Substitutions in a nanobody designed against HPr

The target was the phosphocarrier protein HPr from Planctomycetia, a member of a family of small bacterial proteins that relay phosphoryl groups. The site was a largely hydrophobic helical surface, bordered by polar and charged residues on nearby strands and loops.

Target sequence: MADVQQTQIVLVQNPNGLHIRPASLVATEAMRYESQITLELEGYKVDAKAALQIMTLGARQGSTITVAASGVDAPQAVEKIAELIGAYYDSDDQTATQDQAS

Starting nanobody sequence: QVQLQESGGGLVQAGGSLRLSCAASERISSDDVRGWFRQGPGKEREFAAAIDGAKGRPYYADSVKGRFTISRDNDKNTVYLQMNSLKPDDTAVYYCAAEIPKRGASPGSYRFNIYWGQGTQVTVSS

Modelled complex:
């Protein structure tokens, strides 16, 4: 199959970056698509369906992520995953993890 | 059915060191991410360290950076966590984790599962 790769660049909005909670949300949504989906930061590429891989990307608030997908549903996948990364706000910003300096 | 077994936990005085090991019961691809999480008394399980499968790049939580070192031996399916300059706040059950792809029902689908070890207790006394 000819791979028509779709890409989108998005800015991480989470104050604590793509830690395990947002990483899990992204991975869960990515698994709904048949496309291969990758996230790239500064030359490091990870599989968007793998929560631990996403976390090892080391993204912080303000990091620029390239979302790329190839496959039958690639346009929809790229759009949705970039939306989650760009619009996600840590829903537990009042928790103990939000009270820590780092 | 991958099973992970931690070893090396125990009681240590503050300032001391411990080395944790996590061996897998079956082959795990060198490309798969493996790491360590910990859960202290009354706390949620938190990330401590992980090693990128593809490039072997380590990644650490800020609370352990500079004191802990993650490493792996791909031939033995084992990851290690060297813990130096231990503090009472490092007291926790340490869990090994591996993230392994699992093929789905159709050719275009797959998912990743996270496998957890049983945990090993680390207690740091003052």
């Amino acid at each position: 199959m000819a791979d028509v790769q779709q890409t989108q660049i998005v800015l991480v909005q989470n104050p604590n970056g793509l830690h395990i909670r947002p990483a899990s949300l992204v991975a869960t949504e990515a698994m709904r698509y048949e496309s291969q989906i990758t996230l790239e930061l500064e030359g490091y590429k990870v599989d968007a369906k793998a929560a631990l891989q996403i976390m090892t990307l080391g993204a912080r608030q303000g990091s620029t992520i390239t979302v790329a997908a190839s496959g039958v549903d690639a346009p929809q996948a790229v759009e949705k995953i970039a939306e989650l990364i760009g619009a996600y706000y840590d829903s537990d910003d009042q928790t103990a993890t939000q009270d820590q300096a780092s | 059915q991958v099973q992970l077994q931690e070893s090396g936990g125990g009681l240590v005085q503050a300032g001391g060191s411990l080395r944790l090991s996590c061996a897998a019961s079956e082959r795990i691809s060198s490309d798969d991410v493996r790491g360590w999480f910990r859960q202290g008394p009354g706390k949620e399980r938190e990330f401590a360290a992980a090693i990128d499968g593809a490039k072997g790049r380590p990644y650490y939580a800020d609370s352990v950076k500079g004191r802990f070192t993650i490493s792996r031996d791909n031939d033995k399916n084992t990851v290690y966590l060297q813990m130096n300059s231990l503090k009472p706040d490092d007291t926790a059950v340490y869990y090994c984790a591996a993230e392994i792809p699992k093929r789905g029902a159709s050719p275009g689908s797959y998912r990743f599962n996270i496998y957890w070890g049983q945990g090993t207790q680390v207690t740091v006394s003052s």

At the outset, the binder's framework residues F37 and F47 covered target M55, while binder F37, E99 and I114 surrounded target L52. In CDR3, binder Y110 and F112 lay against target D47 and K49. All structures and outcomes here came from computational prediction, and no binding was measured. Each candidate was compared with its parent, the best design up to that point.

1. Under R57I+G108E+Y110G, the interface was predicted to become far weaker. Binder Y110 had hydrogen-bonded to target Q36 and D47, R57 had rested on target Y44, and G108 had grazed target E34 and K49. The candidate could not be placed reliably and was dropped. Losing the tyrosine was a plausible cause, as was adding an acid near target E34.

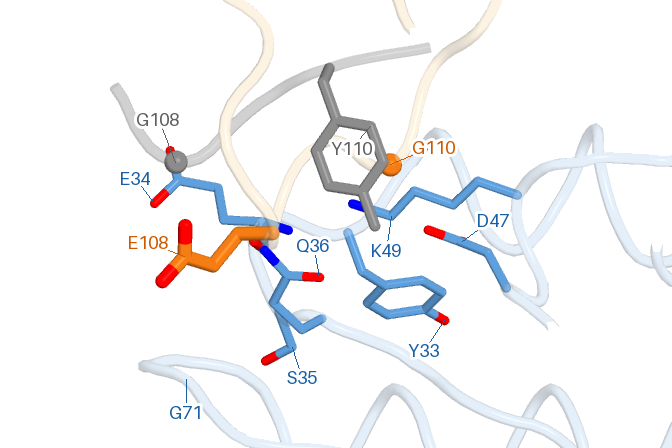
Y110G and G108E overlaid on the parent's pose near target E34, Q36, D47 and K49, with old side chains gray, new ones orange and target residues blue. Dashes in these pictures mark polar contacts in a single prediction; the discussion ignores those that don't recur across predictions.

2. In the V33L+F112Y variant, predicted recognition of the target improved. In CDR1, the longer L33 settled against target L52 and Q53, which valine had only brushed. Binder Y112 kept the ring's packing and added a hydrogen bond to target D47, although binder Y110 lost its own bond there. Either substitution could have helped, and both were carried forward.

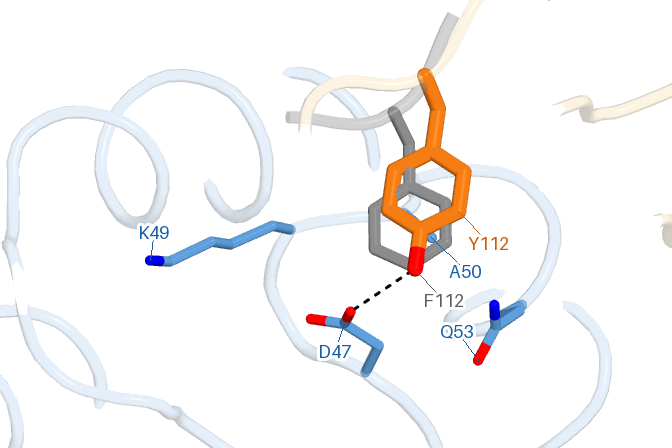
F112Y beside target D47, K49, A50 and Q53.

3. Under L33F+R103Y, modelled binding was better. Binder F33 extended the packing from target L52 and Q53 to T56, and binder Y110 regained its bond to target D47. Position 103 had no consistent contact before or after, so broader coverage by the phenyl ring was the likelier explanation. This candidate became the parent.

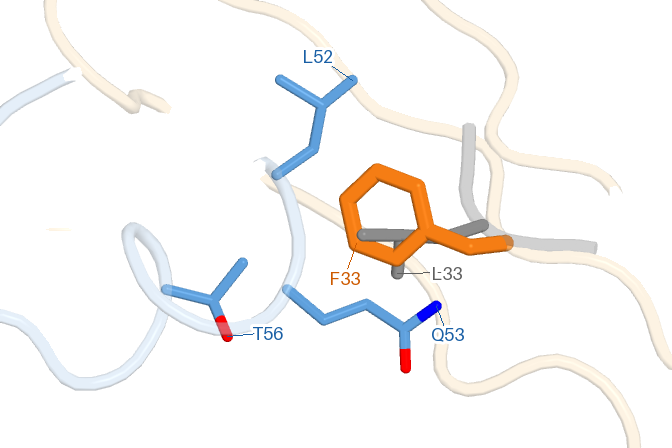
L33F beside target L52, Q53 and T56.

4. With A97G+Y110L, the computed interface was about as strong as before. Binder L110 gave up the hydrogen bond to target D47 and only skimmed D47 and K49, while position 97 stayed marginal to target L52. New packing between binder R45 and target I20 may have offset the loss. The parent was retained.

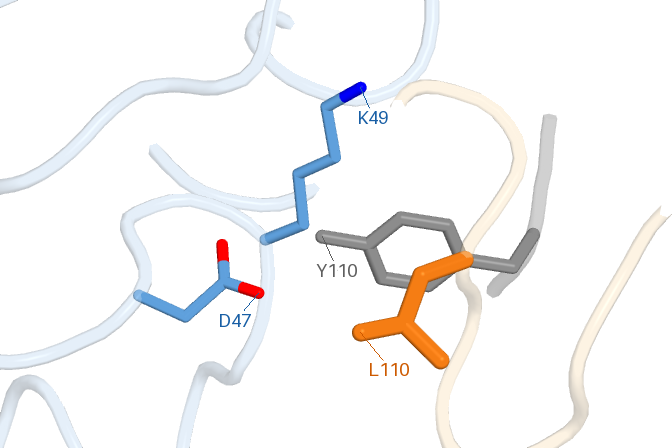
Y110L beside target D47 and K49.

5. The R34Y+P101K+I114L variant was predicted to recognize the target better than its parent. The local contacts did not explain why: binder Y34 gained only a glancing touch on target L52, position 101 remained out of contact, and L114 lost isoleucine's packing on L52. Elsewhere, binder E44 formed a salt bridge with target R21, and binder F47 and Y59 met target L52 and T56, respectively, suggesting an indirect benefit. All three substitutions were kept.

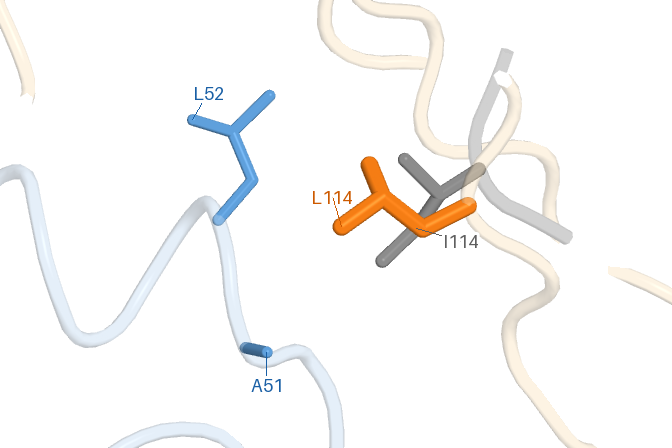
I114L beside target A51 and L52.

6. Under E99W+Y112Q, predicted binding was far worse. Binder E99 had hydrogen-bonded to the backbone of target A51, L52 and Q53, and Y112 to target D47. A carboxylate suits the exposed amide groups at the start of a helix, whereas a bulky indole cannot accept those bonds. That loss probably mattered, though the ring at 112 went too. No dependable pose emerged, and the parent stayed.

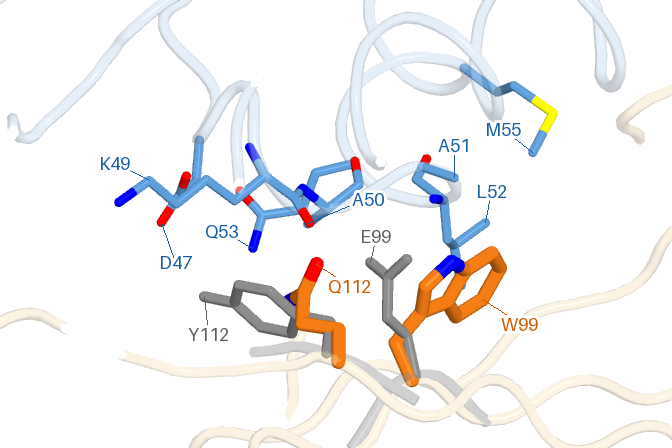
E99W and Y112Q overlaid on the parent's pose near target D47, A51, L52 and Q53.

7. Under Y59F+Y112H, the interface was predicted to become stronger. Binder F59 lay on target Y44 and T56 as tyrosine had, and H112 preserved the bond to target D47 and the packing on target K49 and A50. Binder R111 gained contact with target M31. Shedding a hydroxyl at 59 may have made burial easier, but neither substitution was tested alone. Both passed into the new parent.

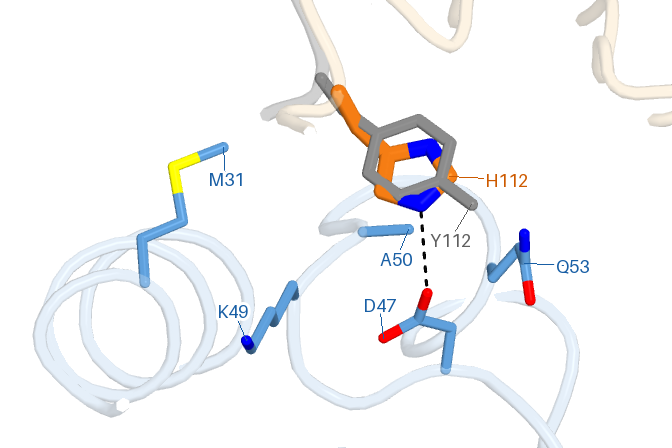
Y112H beside target M31, D47, K49 and A50.

8. In the G104L+H112Y variant, predicted recognition roughly equalled that of the parent, which was kept. Binder Y112 bonded to target Q53 as well as D47, while position 104 made no lasting contact in either form. The extra bond brought no evident gain, perhaps because polar groups must give up water to pair with each other.

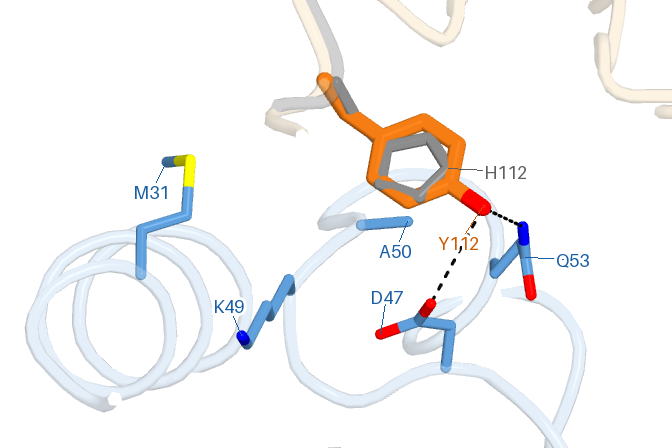
H112Y beside target D47, K49, A50 and Q53.

9. Under F33T+Y34V+F59Y, computed binding was worse. The small binder T33 held target L52 but lost Q53 and T56, and position 34 still only grazed L52. Binder Y59 left target Y44 for M55 and G58 while retaining T56. Reduced coverage of the helix plausibly outweighed a new bond from binder R57 to the target T56 backbone. The candidate was set aside.

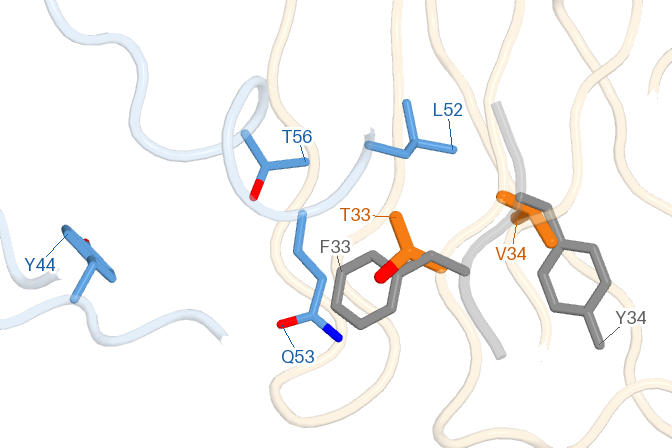
F33T and Y34V beside target L52, Q53 and T56.

10. With F59M+Y110I, the modelled interface became far weaker, and the parent stood. Binder M59 kept the contacts with target Y44 and T56, but I110 lost both the bond and the packing at target D47 and K49. Binder F47 also left target M55. Since Y110L had been tolerated in candidate 4, isoleucine's branching or methionine's flexibility may have added to the cost.

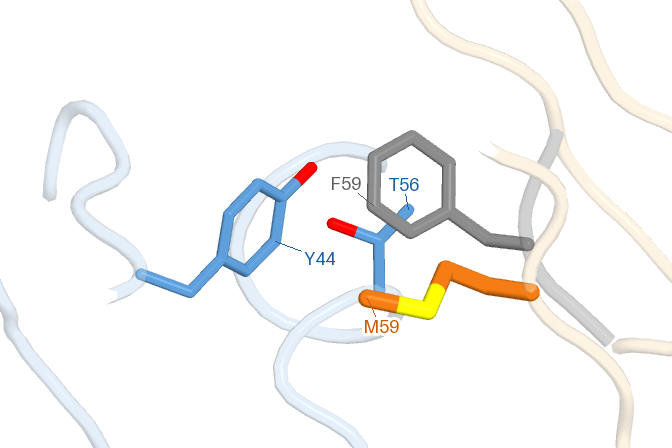
F59M beside target Y44 and T56.

11. In the F33S+R111K variant, predicted recognition was far poorer. Binder S33 scarcely reached target L52 and Q53, where the ring had packed, and K111 kept only a trace of arginine's contact with target M31. The binder shifted, possibly because two supports had been shortened at once. Neither substitution was kept.

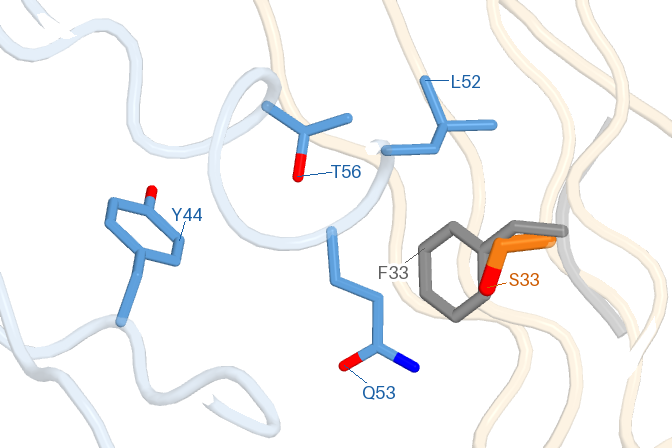
F33S beside target L52, Q53 and T56.

12. Under G35S+A50V, binding was predicted to be far worse. Binder S35 and V50 turned faint contacts into packing on target L52 and T56, respectively. However, binder F47, F59 and Y110 lost their respective packing on target L52, Y44 and D47. Added bulk at these small positions seemed to unseat the surrounding rings, and the parent was retained.

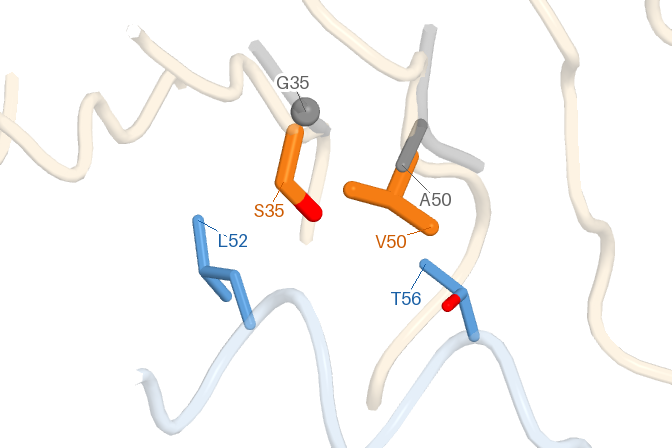
Binder A50V and G35S beside target L52 and T56.

13. Under Y34W+A50L+Y110D, the computed interface weakened. Binder L50 reached further than alanine, covering target L52, M55 and T56, but binder F47 lost L52, and W34 remained peripheral. Binder D110 lost the bond to target D47, which its negative charge might also have repelled. The candidate was discarded.

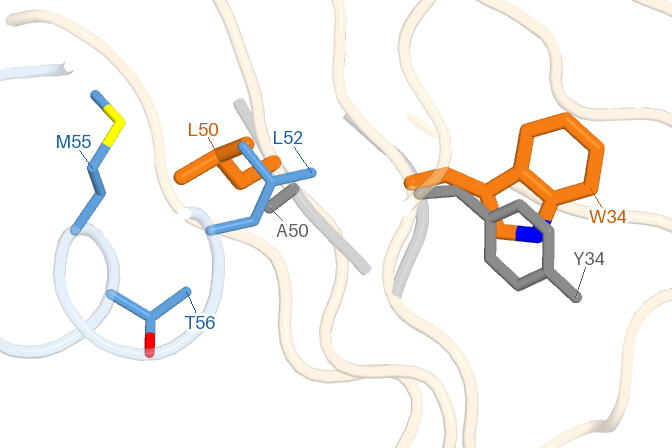
Binder A50L and Y34W beside target L52, M55 and T56.

14. The F59K+L114F variant was predicted to recognize the target less well. Binder F114 pressed on target I20, A51 and L52, where leucine had hardly made contact, while K59 kept target Y44 but lost T56. The pose moved, and the salt bridge from binder D62 to target R60 broke. The local gain apparently cost more elsewhere, and the parent stayed.

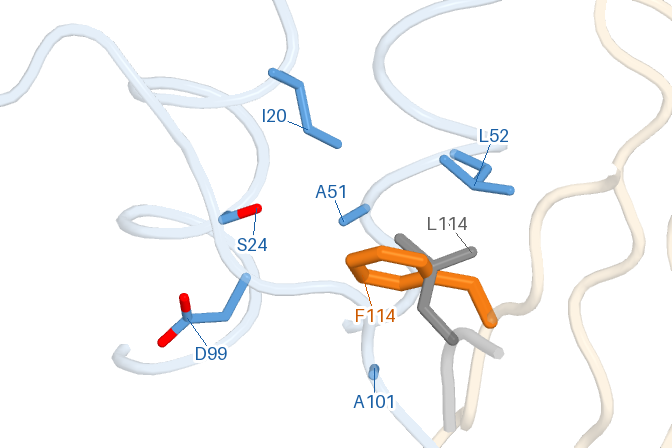
L114F beside target I20, A51 and L52.

15. Under F33L+H112Y, modelled binding was worse. Binder L33 no longer reached target T56, and binder F47 lost target M55, although Y112 added a bond to target Q53. Because H112Y had appeared harmless in candidate 8, the missing ring at 33 was the likelier cause, consistent with candidate 3. The parent was unchanged.

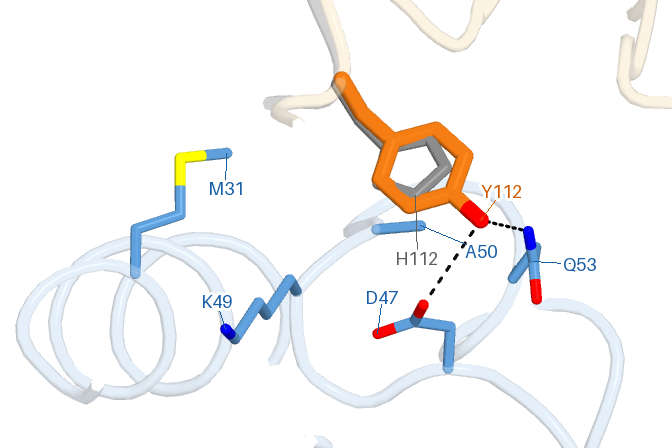
H112Y beside target D47, K49, A50 and Q53.

16. With Y34V+H112V, the interface was expected to become weaker. Binder V112 still lay against target K49 and A50 but had no polar group to bond with target D47. Position 34 stayed at the fringe of target L52, and binder F47 lost target M55. This suggested that packing alone was insufficient at 112, though Y34V could have contributed. Neither was carried forward.

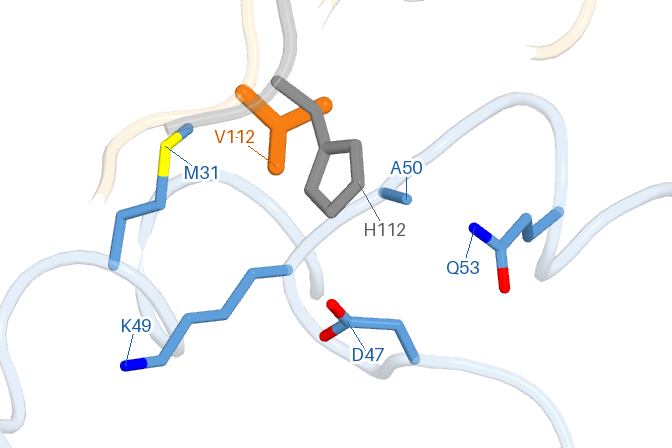
H112V beside target D47, K49 and A50.

17. In the F33Q+R57K variant, computed recognition was far poorer than in the parent, which remained. Binder Q33 kept target L52 and Q53 but lost T56, and K57 gave up arginine's faint contact with target Y44. Placing a polar amide against leucine may have been costly, although the modest contact changes did not fully explain so large a drop.

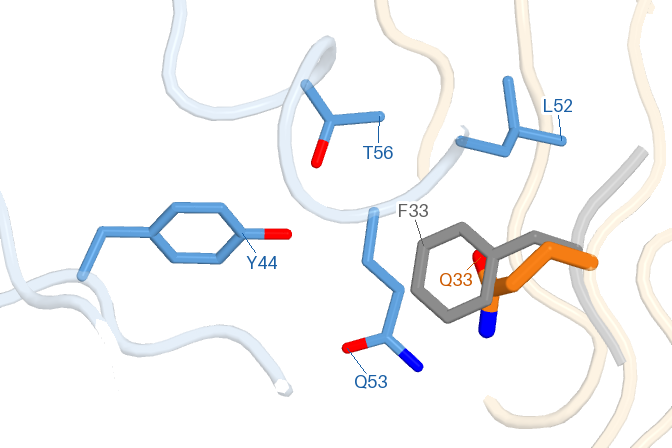
F33Q beside target Y44, L52, Q53 and T56.

18. Under F59Y+L114I, predicted binding was far worse, although both substitutions restored starting residues. Binder Y59 kept target Y44 but lost T56. Binder I114 and W116 closed onto target L52, while binder F47 lost that residue and F37 lost target I20. Even conservative substitutions thus seemed able to disturb the framework's fit. The candidate was rejected.

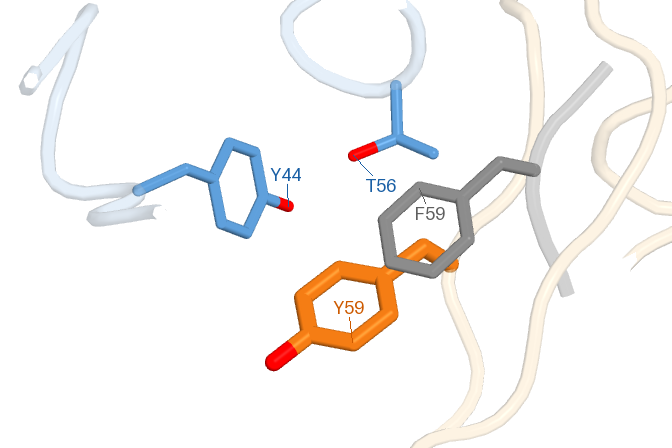
F59Y beside target Y44 and T56.

Candidate 7 was the best design overall, with far better predicted binding than the start. It carried V33F+R34Y+Y59F+P101K+R103Y+F112H+I114L, and its interface was modelled with confidence.

Final nanobody sequence: QVQLQESGGGLVQAGGSLRLSCAASERISSDDFYGWFRQGPGKEREFAAAIDGAKGRPFYADSVKGRFTISRDNDKNTVYLQMNSLKPDDTAVYYCAAEIKKYGASPGSYRHNLYWGQGTQVTVSS

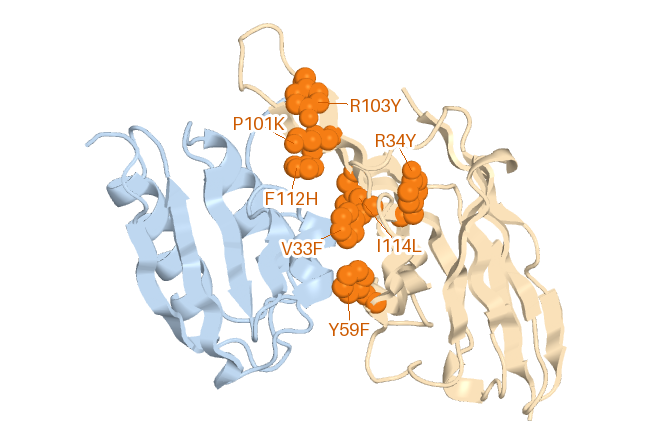
The final complex, with the target pale blue, the binder pale orange and side chains that differ from the start as orange spheres.

The predictions favored a binder that covered target L52, M55 and T56 with aromatic rings, supplied by F33, F37, F47 and F59. Phenylalanine was the preferred residue at 33, where smaller or polar replacements accompanied losses. Around this core, the favored binder had E99 accepting bonds from the helix backbone, histidine or tyrosine at 112 bonding to target D47, and D62 pairing with target R60. Tyrosine was the safest choice at binder 110, although leucine was tolerated once.

The predictions argued against enlarging binder G35 and A50, and favored leucine over isoleucine or phenylalanine at 114, though each was tested alongside other substitutions. Extra packing at those positions repeatedly coincided with binder F47 losing target L52, so the thing to avoid was a new contact gained at the expense of the aromatic core.